Designing a minibinder against an actinomycete phosphopantetheinyl transferase

The target is a 4'-phosphopantetheinyl transferase superfamily protein from Actinomycetes, and the sequence used here may be only one domain of it. Enzymes of this family transfer the phosphopantetheine arm of coenzyme A onto carrier proteins.

Target sequence: MAAEPRPGGGFVPEPAIAWHPVPWPHGPAQQSAAGRHAAAAALSSAGSAERTVPRDPHGRPCFPRGFPGSISHTAHLAVAVVVPGAEAVGADIESATVTARMAAFVLGERERRTLLPPAGEYSPRELFAAKEAAYKAMNGAGTTGEFLFWRIGLSRSGGTLTASYRGVRVPLWIHSEAGHAFAVAIRR

The site combined greasy and charged surface. Its helices supplied A100, R101, M102, A104, F105, V106, E109, E111, R112, F128 and E132. Strands added D92 and E94, and loops added L107, G108, E146, F147, F149, W150 and R151. A binder therefore had aromatic rings to pack against, arginines and acids to pair with, and some exposed backbone to hydrogen-bond.

The binder was a minibinder of 65 residues, mostly helical.

Starting sequence: MSEKSKKALKALAKLMDEFDKEAKKRGIDVEDLIEKFRKYLIEKGLFYLFNDEEFKKAFEEFLKA

This is the structural model for those sequences.
């Protein structure tokens, strides 16, 4: 699967995206290891000399300077995204069921009315992944401790999905395949 | 999916079950109950999806109000 999100405006290097299967028995250790493998591959593809992504005391991945990235996984698949020169990157992949009622808790009325069927084209799973990706991209800029799902507003304009919060706008890219939703947010 | 994201989805699913039970008990629209709880969380400054226990505690306090 080749998803190459491209933010609007200016020339930037293409995102480096790498996938890695989560081997049996698909538990937390295997998922974490698959994530590290995907991150190493994405860093290599992006041109980083450093290929490891250690974790901080809170378990958050620490990408090399100049090579911001994000890691996400399900029980069966891990993905990493690295965007050289970006300020922050958020990625999220979801395979769990997100019901309309669950989505109603994290989405405001306007988002539900305009982005979900029948008026919109997105699924609840996709919008959840989008908000998680956006949160990571905004939180990576040092905004830890202030996040409300419904305060990150999603809107579509000119074919582009955008997340906004406190005057910060981040473009989003979404791809769904075989019960998985994948979202990437890139902050410049 | 990050561990935080998976935990948040689990907590949301359980919370939806609790909303159903409480709405039936009170004879009210579950969607109104959900919306009021969202406003309560905003008022209290609870900004993160958090573990199941934190949702439960917040919900129990909300019902007392």
């Amino acid at each position: 699967m080749a998803a190459e999100p491209r933010p609007g405006g200016g020339f930037v290097p293409e995102p480096a995206i790498a996938w890695h299967p989560v081997p049996w028995p698909h538990g937390p250790a295997q998922q974490s290891a698959a994530g590290r493998h995907a991150a190493a591959a994405a860093l290599s593809s992006a041109g980083s000399a450093e290929r490891t992504v250690p974790r901080d005391p809170h378990g958050r991945p620490c990408f090399p300077r100049g090579f911001p990235g994000s890691i996400s996984h399900t029980a069966h698949l891990a993905v990493a995204v690295v965007v050289p020169g970006a300020e922050a990157v958020g990625a999220d992949i979801e395979s769990a069921t997100v019901t309309a009622r669950m989505a109603a808790f994290v989405l405001g009325e306007r988002e539900r009315r305009t982005l979900l069927p029948p008026a919109g084209e997105y699924s609840p799973r996709e919008l959840f992944a989008a908000k998680e990706a956006a949160y990571k991209a905004m939180n990576g800029a040092g905004t830890t401790g202030e996040f409300l799902f419904w305060r990150i507003g999603l809107s579509r304009s000119g074919g582009t999905l955008t997340a906004s919060y406190r005057g910060v706008r981040v473009p989003l890219w979404i791809h769904s395949e075989a019960g998985h939703a994948f979202a990437v947010a890139i902050r410049r | 999916m990050s561990e935080k994201s998976k935990k948040a989805l689990k907590a949301l699913a359980k919370l939806m079950d609790e909303f159903d039970k409480e709405a039936k008990k009170r004879g009210i629209d579950v969607e109104d109950l959900i919306e009021k709880f969202r406003k309560y969380l905003i008022e209290k400054g609870l900004f993160y999806l958090f573990n199941d226990e934190e949702f439960k505690k917040a919900f129990e306090e909300f019902l007392k109000a």

All structures and binding outcomes described here were computed by a prediction model; none was measured. The model did not settle on a reliable placement for the starting design, so contacts could not be read from it. Each mutant was compared with the template, meaning the best design so far.

The first mutant combined L9→K and I34→D, in helices 1 and 2, with F47→V in a loop. It was less likely to bind, by the model, and the template was kept. With no dependable pose on either side, contacts could not explain the result. All three mutations removed greasy surface, two of them by adding charge, which may have weakened packing, but their effects could not be separated.

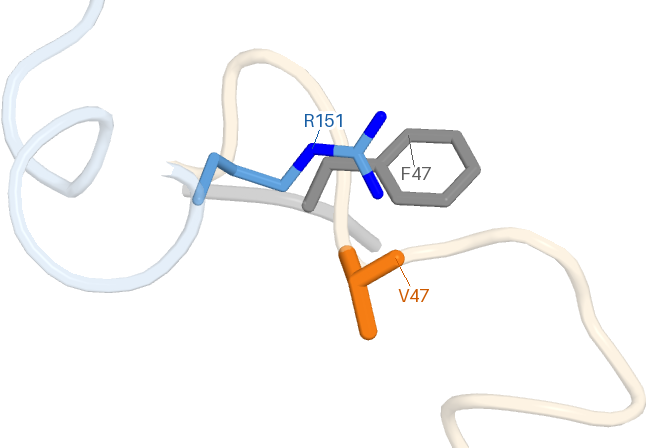
Close-up of F47→V, with the old side chain in gray, the new one in orange and the target's R151 in blue; the old binder is laid onto the new pose. Only one of the repeated predictions is pictured each time, with dashes for its possible hydrogen bonds; the discussion ignores those that don't recur across predictions.

The next mutant carried S5→D, F19→K and D20→Q, all in helix 1. It was inferior to the template by the score and was not carried forward. The mutations added an acid, swapped an aromatic ring for a positive charge and neutralized an acid. Neither design had a trustworthy pose, so the contacts assigned no blame.

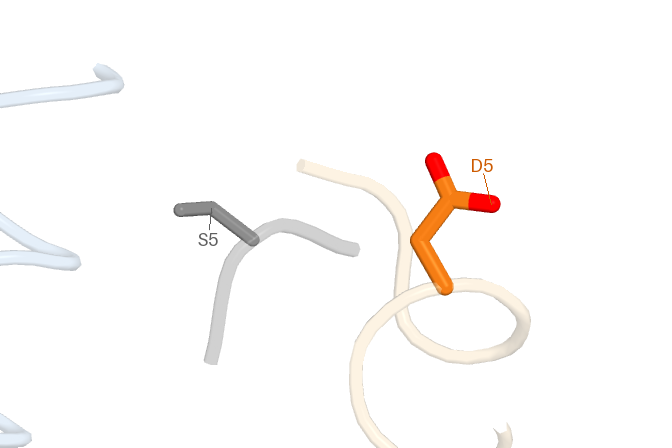
Close-up of S5→D, with the old binder laid onto the new pose and no target residue close enough to be drawn.

F37→W, in helix 2, was tested alone and was predicted to impair binding, so F37 stayed. Tryptophan is also aromatic but larger than phenylalanine. Its extra bulk may have fitted poorly, though no reliable contacts were available to check this.

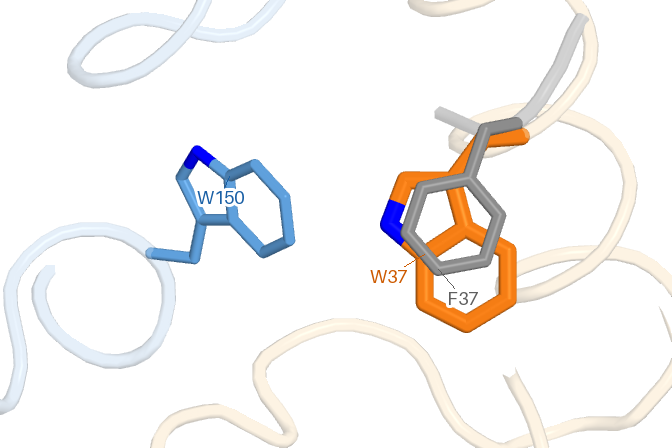
Close-up of F37→W near the target's W150, with the old binder laid onto the new pose.

In the loop, F47→Y left predicted binding about where it was, and the template did not change. Tyrosine keeps the aromatic ring and adds a hydroxyl, so the near-tie may reflect how similar the two side chains are. Again, there was no confident interface to inspect.

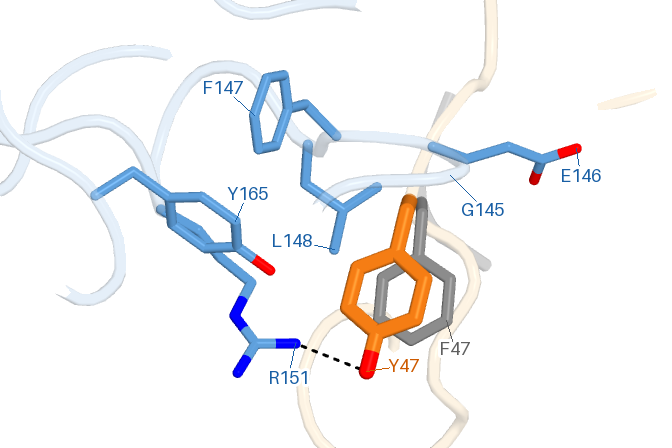
Close-up of F47→Y with the target's G145, E146, F147, L148, R151 and Y165.

L12→F, in helix 1, was far more likely to bind, by the model, and became the new template. L12 had no dependable contacts to report, whereas F12 packed against the target's R101 and F105 in a pose that was now well defined. The broad aromatic ring probably suited this patch better than leucine's smaller side chain.

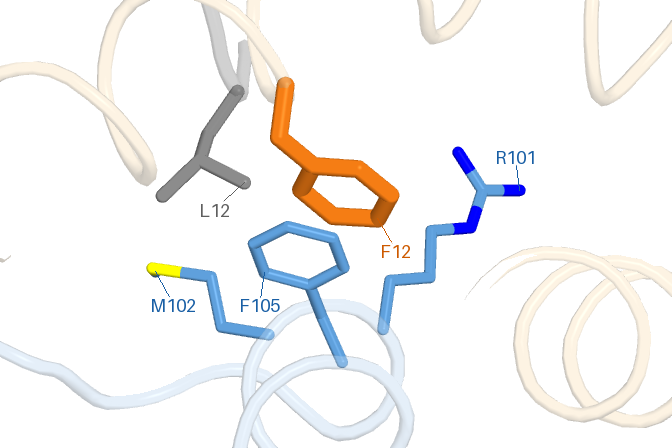
Close-up of L12→F with the target's R101, M102 and F105, and the old binder laid onto the new pose.

E35→Q, in helix 2, was superior by the score and was carried forward. In the template, E35 formed a salt bridge with the target's R112. Q35 gave that up, but its side chain hydrogen-bonded to the backbone of A104, L107 and E109 while still packing on R112. Nearby, the binder's E31 now paired with R112. The new hydrogen bonds plausibly outweighed the lost charge pair.

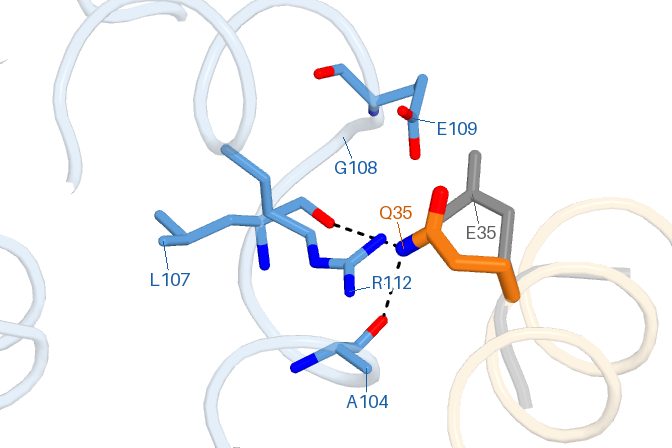
Close-up of E35→Q with the target's A104, L107, G108, E109 and R112.

I34→V, also in helix 2, was predicted to impair binding, and the template kept its isoleucine. I34 had packed on the target's R101, A104 and F105; V34 kept the last two but lost R101. Valine is one carbon smaller, which probably left that contact unfilled. Elsewhere, the binder's R38 gained packing on F105 while F55 lost F147.

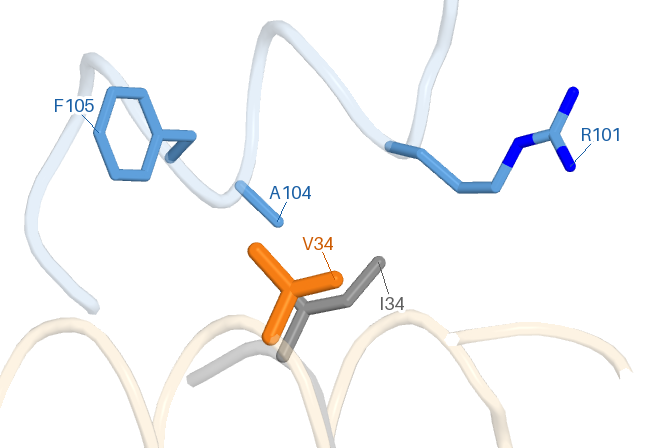
Close-up of I34→V with the target's R101, A104 and F105.

A triple mutant brought together M1→V at the start of the chain, F12→Y in helix 1 and F50→K in a loop. It was much less likely to bind, by the model, and was dropped. In the template, M1 hydrogen-bonded through its backbone to D92 and packed on E94 and F128, F12 sat against R101 and F105, and F50 packed on F147. The mutant had no reliable pose, so none of these contacts could be traced. Replacing greasy surface with smaller or more polar groups may have contributed, but no single mutation could be held responsible.

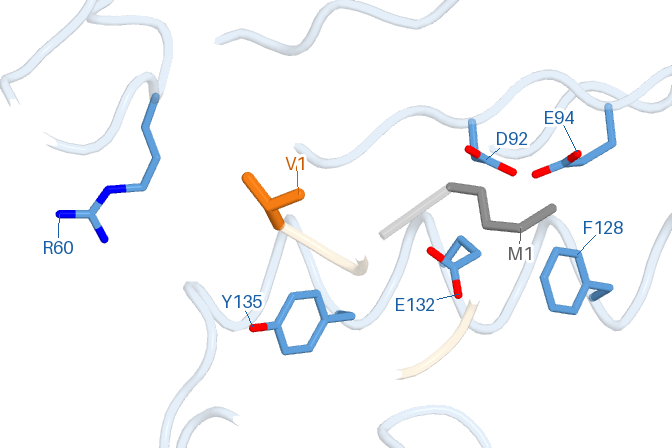
Close-up of M1→V, with the mutant laid onto the earlier design's pose, beside the target's R60, D92, E94, F128, E132 and Y135.

F50→Y was then tried by itself. The score hardly moved, and the template stayed as it was. F50 had packed on the target's F147; Y50 instead made only slight contact with E146. Since losing the F147 contact cost little, this loop position probably contributed modestly.

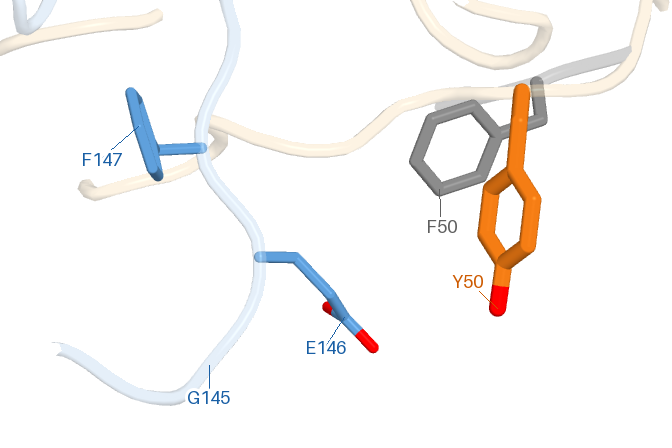
Close-up of F50→Y with the target's G145, E146 and F147.

D20→S, near the end of helix 1, was far inferior by the score, and D20 was retained. The aspartate had formed a salt bridge with the target's R101. Serine carries no charge and could not replace that pairing, the likeliest reason for the drop. The mutant no longer had a dependable pose.

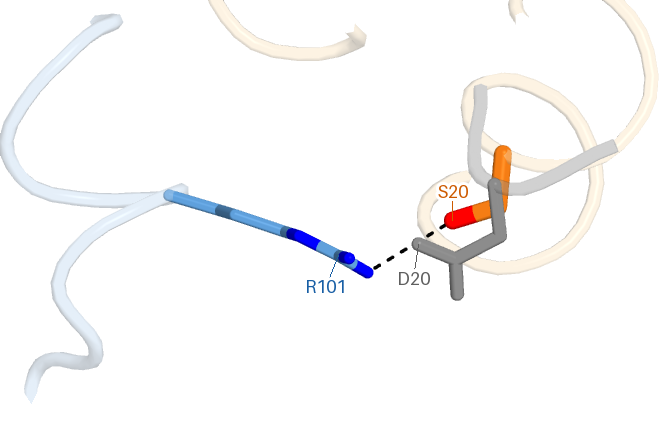
Close-up of D20→S with the target's R101.

R38→E, in helix 2, was predicted to impair binding severely and was not adopted. R38's side chain had hydrogen-bonded to the backbone of L107 and packed on L107 and W150. No confident placement remained for E38. Glutamate is shorter and carries the opposite charge, so it probably could not stand in for the long arginine.

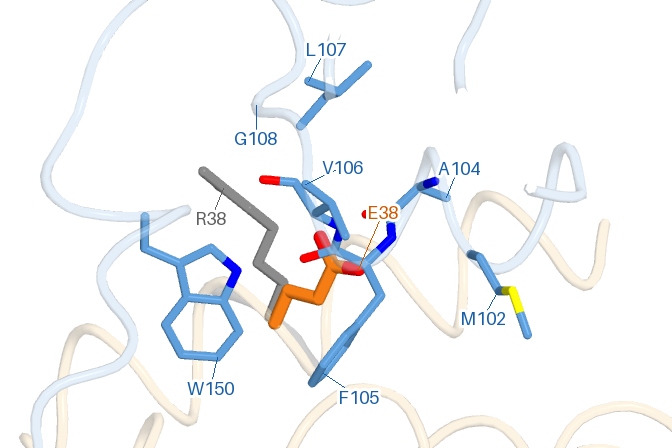
Close-up of R38→E, with the mutant laid onto the earlier design's pose, beside the target's M102, A104, F105, V106, L107, G108 and W150.

E31→R reversed a charge in the same helix, yet it was about as likely to bind as the template, by the model, and E31 stayed. The glutamate had packed on A100 and A104 and paired with R112. R31 kept the alanine contacts but placed a like charge near R112, and the binder's F55 lost its packing on F147. The preserved packing may have offset the lost pairing.

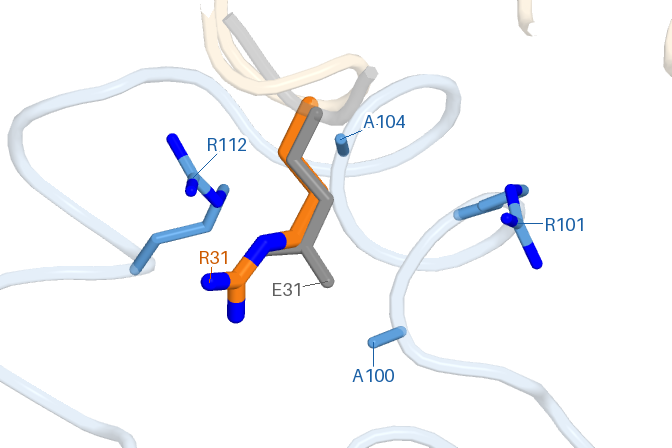
Close-up of E31→R with the target's A100, R101, A104 and R112.

Another triple mutant joined M1→R, F12→Q and F47→K. It was predicted to bind far less well, and the template survived unchanged. Before the mutations, M1 touched D92, E94 and F128, F12 packed on R101 and F105, and F47 packed on E146 and shared a backbone hydrogen bond with F147. The mutant had no trustworthy pose. All three replacements were polar or charged, which probably suited the greasy parts of the site poorly, but their separate costs remained unknown.

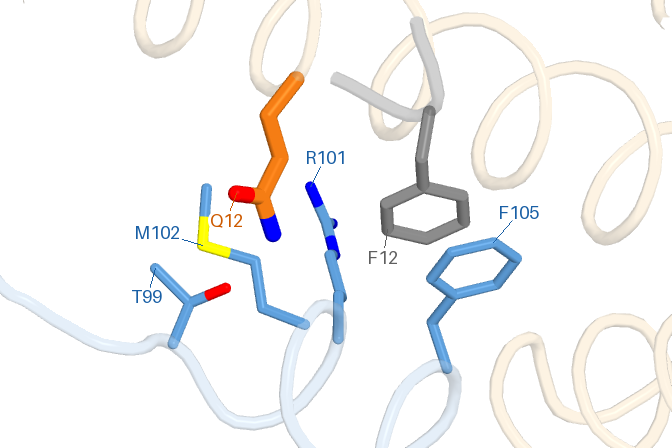
Close-up of F12→Q, with the mutant laid onto the earlier design's pose, beside the target's T99, R101, M102 and F105.

M1→W, E31→I and F50→Y were combined next. The result was inferior by the score and was set aside. W1 packed on F128, K131, E132 and F149 and moved its backbone hydrogen bond from D92 to E132, while the binder's S2 and S5 lost their hydrogen bonds to E132. I31 kept A100 and A104 and added R101, but lost the salt bridge with R112. Y50 had no steady contact. F50→Y had been nearly neutral alone, so the drop probably came mainly from the other two mutations or from the combination.

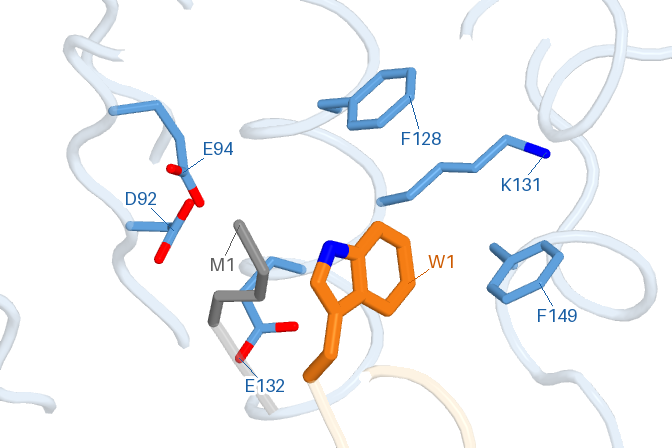
Close-up of M1→W with the target's D92, E94, F128, K131, E132 and F149.

M16→K in helix 1, L46→K in a loop and F55→M in helix 3 came as a set. This mutant was more likely to bind, by the model, and became the template. K16 still packed on R101 despite their like charges. K46 made only marginal contact with W150, where L46 had grazed F147. M55 kept F105 but lost F147. These contacts do not explain the gain, and it cannot be credited to any one of the three.

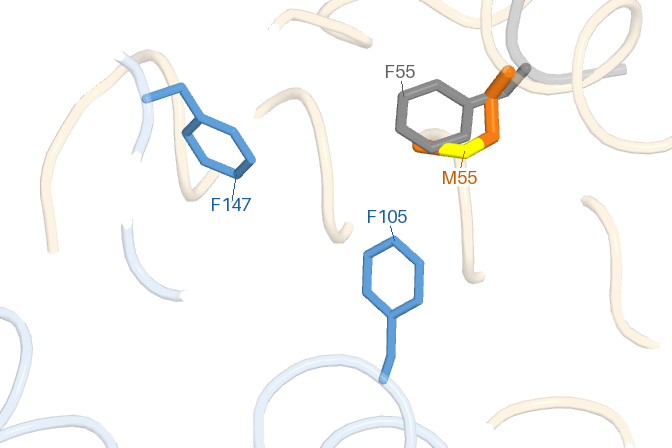
Close-up of F55→M with the target's F105 and F147.

Q35→M returned to helix 2 and was predicted to impair binding, so Q35 remained. M35 packed on A104, E109 and R112, but it lost the side-chain hydrogen bonds to the backbone of A104, L107 and E109. Methionine cannot make such bonds, and added packing evidently did not compensate in the model.

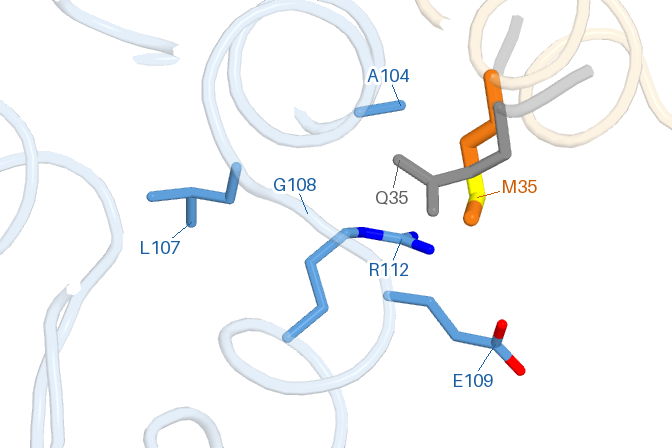
Close-up of Q35→M with the target's A104, L107, G108, E109 and R112.

F50→Y was tested again on the newer template and once more scored about the same; F50 was kept. Its packing shifted from F147 to E146. That agreed with the earlier single test: either aromatic ring seemed acceptable here.

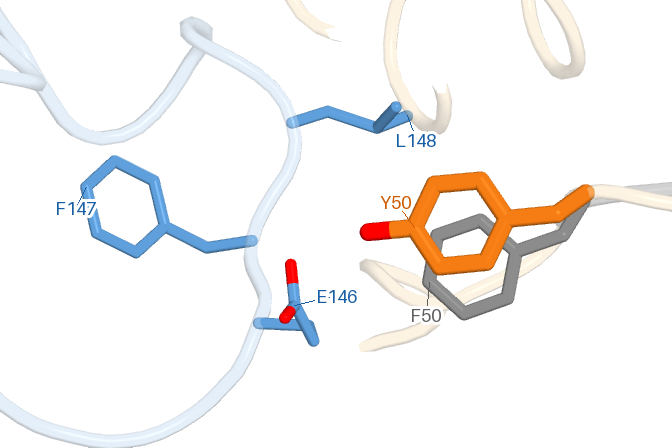
Close-up of F50→Y with the target's E146, F147 and L148.

The best design overall was therefore the mutant that introduced K16, K46 and M55, on top of the earlier F12 and Q35. It was predicted to bind far better than the starting design, with a confident interface.

Final sequence: MSEKSKKALKAFAKLKDEFDKEAKKRGIDVEDLIQKFRKYLIEKGKFYLFNDEEMKKAFEEFLKA

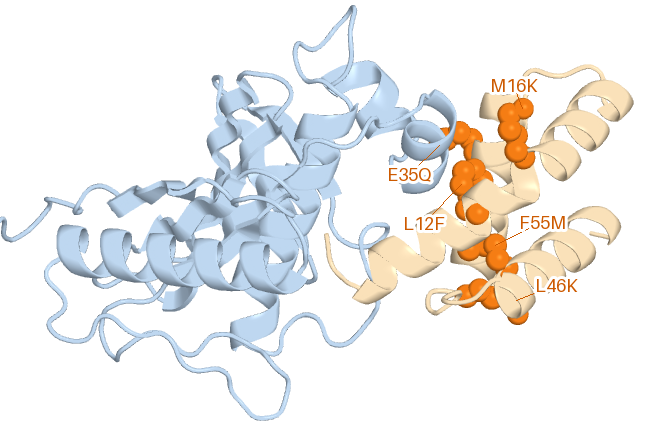
The whole final complex, with the target in pale blue, the binder in pale orange and the side chains that differ from the start shown as orange spheres.

What the predictions favor is a two-helix face around the target's R101 and F105, supported by polar contacts at its edges. Position 12 calls for phenylalanine: it clearly beat leucine, while tyrosine and glutamine appeared only in poor combinations. Position 34 favors isoleucine over the smaller valine. Position 20 needs an acid to pair with R101; serine failed alone, and glutamine was tested only within a group. Position 35 wants a neutral side chain that can hydrogen-bond to exposed backbone, since glutamine outscored both glutamate and methionine. Position 38 favors a long, positive arginine near L107 and W150, and position 37 favors phenylalanine over tryptophan.

Other positions are looser or less certain. Position 31 accepted either charge, and position 50 accepted phenylalanine or tyrosine. Position 47 tolerated tyrosine before a confident pose existed, while valine and lysine there were tried only in losing groups. Changes to M1 also always came with others, so keeping methionine is merely the cautious choice. The predictions advise against trimming the packing at position 34, removing the acid at 20 or reversing the charge at 38. They also advise caution about placing polar groups where the binder meets the target's aromatic rings.